Designing a nanobody against a DUF2187 protein

The target is a DUF2187 domain-containing protein from Bacillales, possibly a single domain of it. Its site consists mainly of strands and a loop, where hydrophobic side chains lie among charged ones.

Target sequence: MSVNEFFDWKINLDDELYAVIDEKARKMVVMGDFMELTAVLWLDRNDVLQLKPTWDCVISIDDATKQITIRSAASLNMKEEC

Starting nanobody: DVQLVESGGGVVQPGGSLRLSCVASGYTISIAAIGWYRQAPGKEREKVAHIYDKTPPEYADSAKGRFTISRDESKNTVYLQMNSLRPEDTAAYYCRAFSIQDLTFYWGQGTLVTVSS

Numbering runs sequentially along each chain, not by an antibody scheme. Initially, the binder's CDR2 meets target Tyr18 and the Phe34–Met35 loop, CDR1 touches target Val20 and Met35, and CDR3 spans target residues including Lys27, Val29, Met31 and Val40.

All structures and effects on binding here are computed, not measured. Each variant edits the incumbent, the best binder so far.

What happens to binding in the F98E, L103R variant?

Result: It likely goes down, so the starting design stays. In the incumbent, Phe98 rests against target Val29 and Met31, and Leu103 against target Val40. The variant cannot be placed reliably. Charges probably suit this hydrophobic patch poorly, though either edit could be responsible.

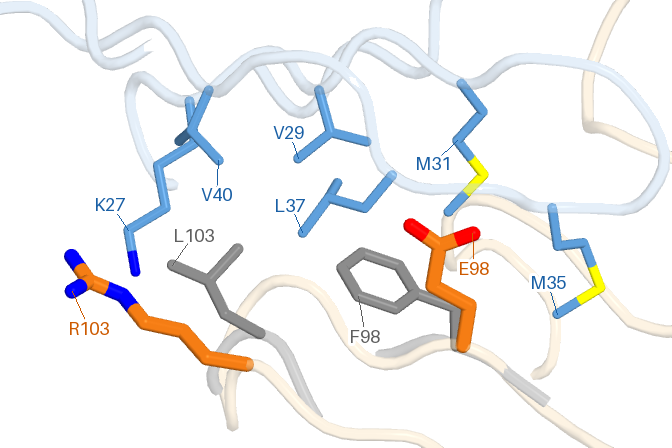
F98E and L103R are laid onto the earlier pose near target Val29, Met31 and Val40, with old side chains gray, new ones orange and target residues blue. The close-ups each come from a single predicted structure, whose polar contacts are dashed; the text goes by what most predictions agree on, which may be fewer bonds.

If the binder carried T28S and Y52R, would binding get stronger?

Result: Yes, it is predicted to strengthen, and both edits carry forward. Binder position 28 makes no lasting contact either way. In CDR2, Arg52 keeps tyrosine's contact with target Tyr18 but gives up its packing and backbone hydrogen bond with target Met35. Binder Ala33, Tyr37 and Phe105 gain contacts with target Met31, Phe34 and Leu37, respectively, while binder Glu58 loses its hold on target Asp33 and Phe34. This resettling may explain the gain.

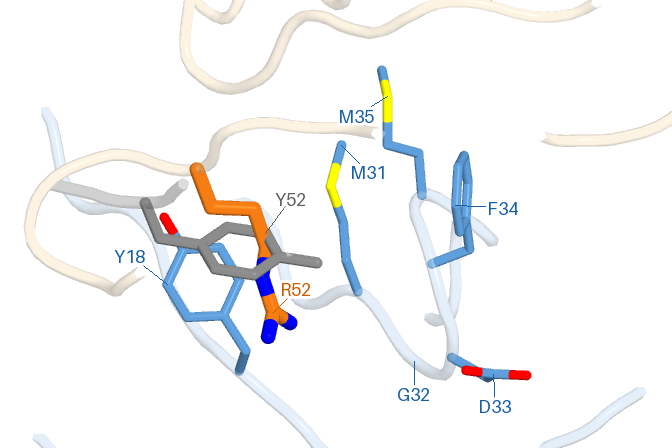
Y52R is shown with target Tyr18, Phe34 and Met35.

Do A32L and G35L bring stronger binding than the incumbent's?

Result: No, predicted binding weakens greatly, and both are dropped. In the incumbent's CDR1, Ala32 touches target Val20 and Gly35 grazes target Met35. No dependable pose emerges with the leucines, perhaps because one or both lack room.

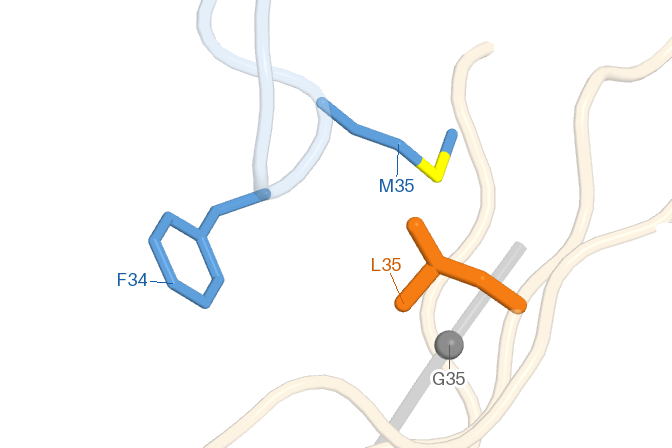
G35L appears beside target Phe34 and Met35.

Does binding get worse or better with G35W and Q101E?

Result: Far worse, most likely, so the incumbent stands. Its Gln101 hydrogen-bonds to target Lys27 through the backbone, which glutamate could also do. The variant has no reliable pose, and suspicion falls more on the bulky tryptophan replacing glycine near target Met35.

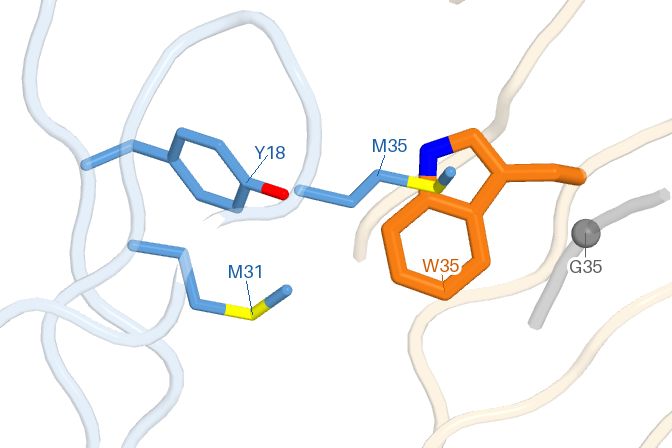
G35W is drawn with target Tyr18, Met31 and Met35.

What happens to binding in the G35N, H50Y variant?

Result: It likely falls sharply, and neither edit is kept. Binder His50 lies against target Phe34 and Met35 and hydrogen-bonds to the Phe34 backbone. A larger ring there, plus a side chain at binder position 35, may crowd this loop, but the variant's placement is too uncertain to tell.

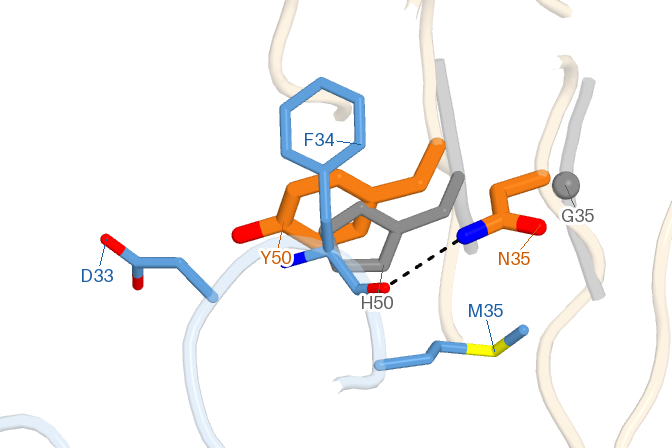
H50Y and G35N appear with target Asp33, Phe34 and Met35.

If the binder carried A33V and F105Y, would binding get stronger?

Result: Yes, stronger binding is expected, and this becomes the incumbent. In CDR3, Phe105 touches target Met31, Met35 and Leu37; Tyr105 stays against Met35 and hydrogen-bonds to the backbones of Met35 and Leu37. Binder Val33 keeps alanine's contact with target Met35 but loses Met31, and binder Arg96 gains a salt bridge with target Glu36. The new hydroxyl plausibly helps by satisfying backbone polar groups, although neither edit is tested alone.

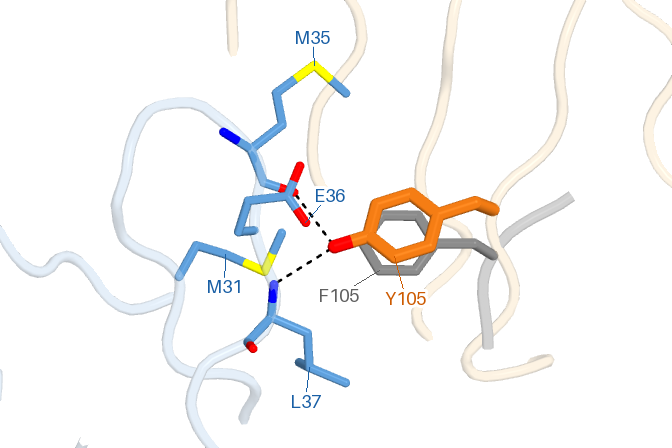
F105Y is shown with target Met31, Met35, Glu36 and Leu37.

Do G35F and L103Y bring stronger binding than the incumbent's?

Result: No, modelled binding is far weaker, and both are discarded. Aromatic rings replace the glycine near target Met35 and the leucine against target Val40, leaving no trustworthy pose. Every replacement of binder Gly35 fares badly, suggesting a lack of space, though each comes with another edit.

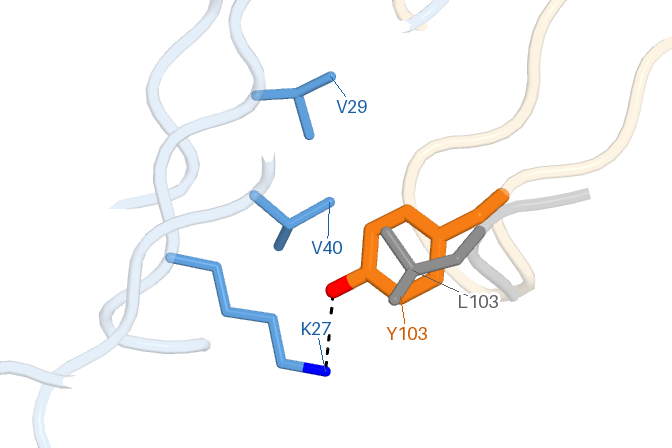
L103Y appears near target Lys27, Val29 and Val40.

Does binding get worse or better with R96Y and Y105R?

Result: Much worse, by prediction, so the incumbent remains. Tyrosine cannot reproduce binder Arg96's salt bridge to target Glu36, and flexible arginine may substitute poorly for the ring that holds binder Tyr105's hydroxyl against the target backbone. The variant's own contacts cannot be established.

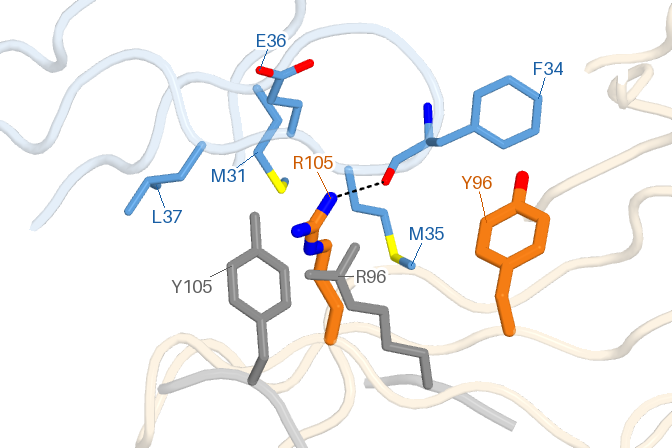
Y105R and R96Y are drawn with target Met35, Glu36 and Leu37.

What happens to binding in the R52K, Y105F variant?

Result: It likely drops steeply, and neither edit survives. Binder Lys52 still touches target Tyr18. Binder Phe105 contacts target Met31, Met35 and Leu37 but lacks tyrosine's hydrogen bonds. The salt bridge to target Glu36 and the hydrogen bond to target Phe34 also disappear. This supports a role for the hydroxyl, though R52K may contribute.

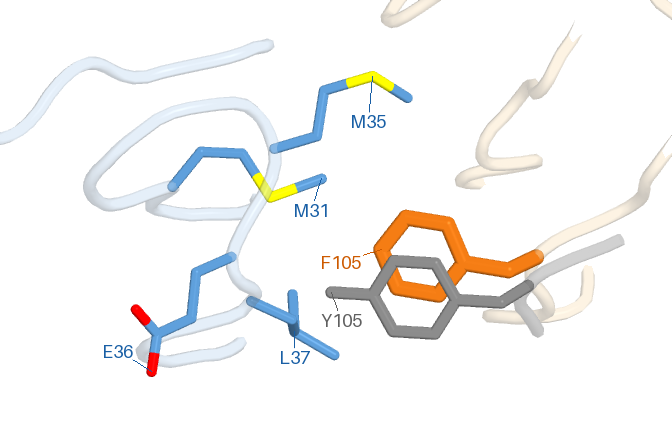
Y105F is shown beside target Met31, Met35 and Leu37.

If the binder carried R52L and I100T, would binding get stronger?

Result: No, it is predicted to weaken greatly, so the incumbent holds. Binder Leu52 retains contact with target Tyr18. In CDR3, Ile100 lies against target Asp22, Lys27 and Val29, whereas Thr100 keeps only the Val29 contact and a backbone hydrogen bond to Lys27. Smaller, polar threonine may cover this surface poorly, and losing the charge at binder position 52 could also matter.

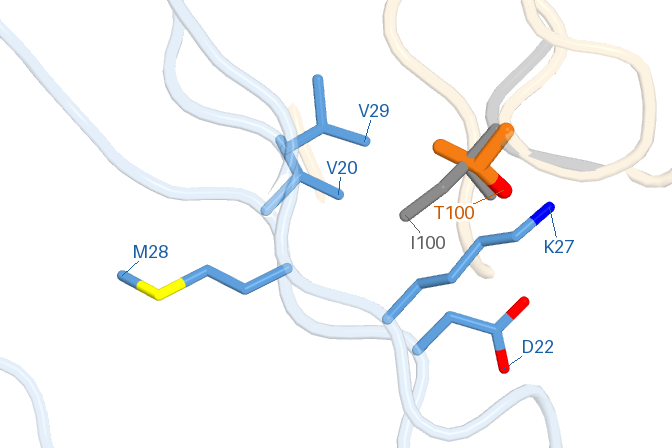
I100T appears with target Val20, Asp22, Lys27 and Val29.

Do A32S and Y105W bring stronger binding than the incumbent's?

Result: No, computed binding is much weaker, and both are set aside. No convincing pose is found. Serine adds polarity beside hydrophobic target Val20, while tryptophan is bulkier than tyrosine and lacks its hydroxyl for bonding to target Met35 and Leu37. Either change could hurt.

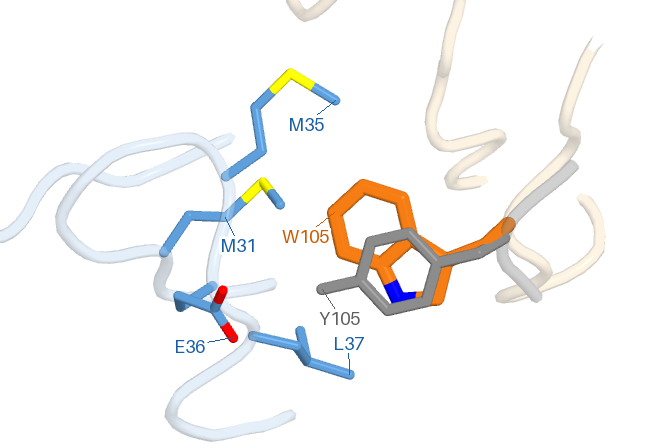
Y105W is drawn near target Met31, Met35 and Leu37.

Does binding get worse or better with H50M and A97I?

Result: Most likely neither, and the incumbent stays. Like histidine, binder Met50 contacts target Tyr18, Phe34 and Met35, but without the hydrogen bond to the Phe34 backbone. Binder position 97, in CDR3, only brushes target Met35 either way. That hydrogen bond seems dispensable when packing is preserved.

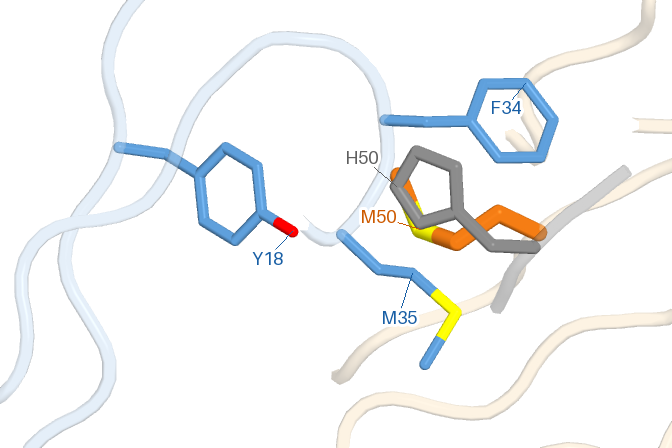
H50M is shown with target Tyr18, Phe34 and Met35.

What happens to binding in the K54A, P57T variant?

Result: It likely stays put, and neither edit is adopted. These CDR2 positions make no persistent contact with the target before or after, which fits the outcome.

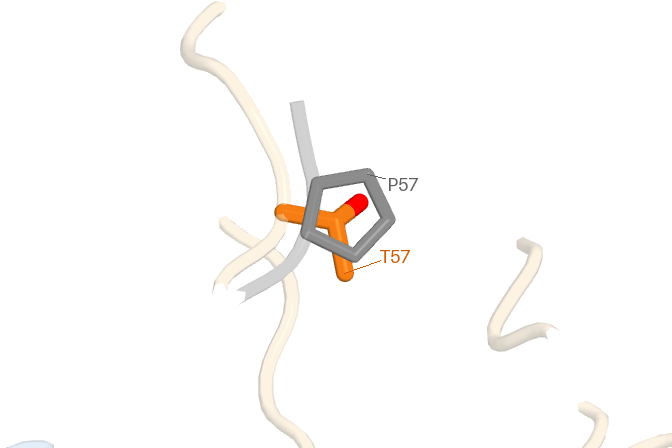
P57T is shown with no target residue close enough to draw.

If the binder carried Q101A and L103V, would binding get stronger?

Result: Yes, a gain is predicted, making this the incumbent. In CDR3, Ala101 preserves the backbone hydrogen bond to target Lys27, and Val103 keeps leucine's contact with target Val40 while adding Lys27. Binder Ile31 now meets target Asp22, and binder Val33 and Ile100 replace Ala32 against target Val20, though Ile100 loses its backbone bond to target Lys27. The shorter side chains may together let the loop settle more snugly.

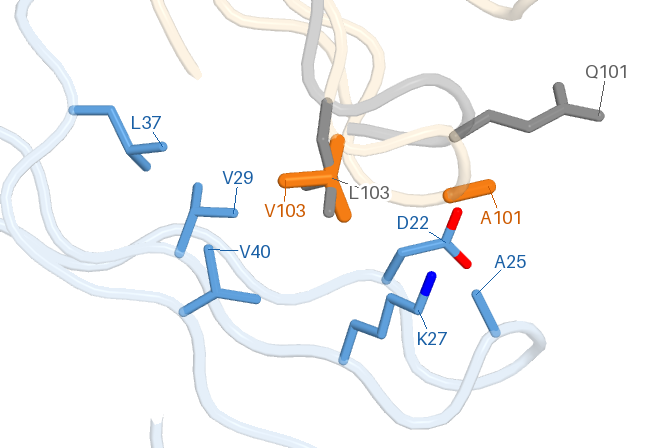
L103V and Q101A appear near target Lys27, Val29 and Val40.

Do H50L and I100R bring stronger binding than the incumbent's?

Result: No, a large loss is predicted, and both are rejected. The variant cannot be positioned with confidence. Arginine puts a long, positive side chain where binder Ile100 meets target Val20, Val29 and positively charged Lys27, probably a poor match despite nearby Asp22. Branched leucine may also fit target Phe34 and Met35 less well than histidine.

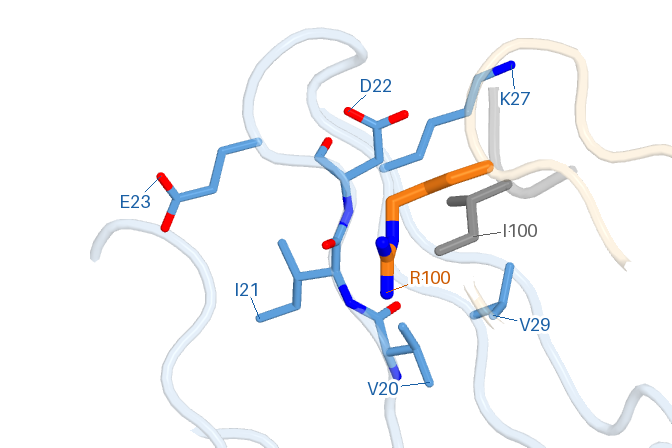
I100R is laid onto the earlier pose near target Val20, Asp22, Lys27 and Val29.

Does binding get worse or better with P57T and I100V?

Result: Most likely neither, so the incumbent is retained. Binder position 57 still makes no stable contact, and binder Val100 keeps isoleucine's contacts with target Val20, Asp22, Lys27 and Val29. Valine resembles threonine in shape, hinting that nonpolar character matters here more than exact size. The salt bridge to target Glu36 is lost without evident cost.

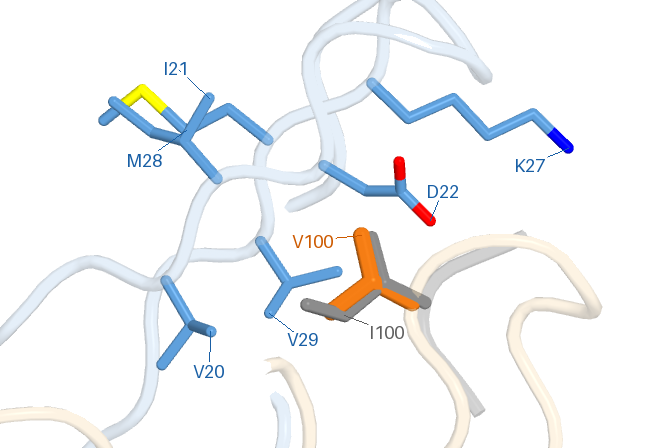
I100V is drawn with target Val20, Asp22, Lys27 and Val29.

The best design overall carries T28S, A33V, Y52R, Q101A, L103V and F105Y. It is predicted to bind far better than the start, with moderate confidence in its modelled interface.

Final nanobody: DVQLVESGGGVVQPGGSLRLSCVASGYSISIAVIGWYRQAPGKEREKVAHIRDKTPPEYADSAKGRFTISRDESKNTVYLQMNSLRPEDTAAYYCRAFSIADVTYYWGQGTLVTVSS

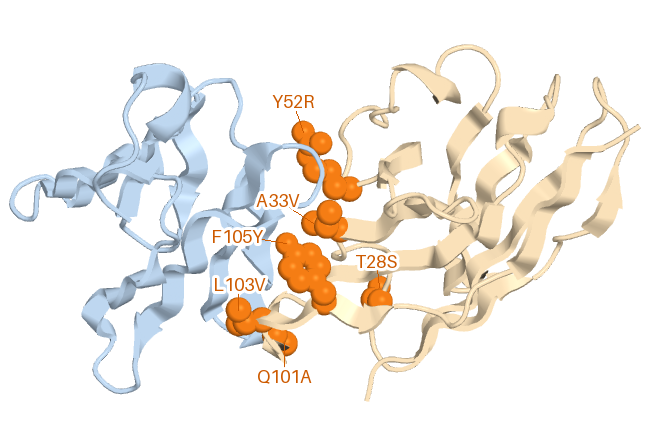
The whole final complex shows the target in pale blue and the binder in pale orange, with side chains that differ from the start as orange spheres.

Against this target, the predictions favor close hydrophobic packing supported by hydrogen bonds to the backbone. Around the target's loop, they favor binder Tyr105 bonding to target Met35 and Leu37, binder Val33 and Arg96 against Met35, and histidine or methionine at binder position 50. Binder Arg52 accompanies the best results beside target Tyr18. Across the strands, they favor binder Phe98, isoleucine or valine at 100, and compact Ala101 and Val103 near target Lys27.

They argue against enlarging binder Gly35, putting charges at 98, 100 or 103, making 100 polar, or replacing Tyr105. Because all edits come in pairs, each single-position preference remains an inference.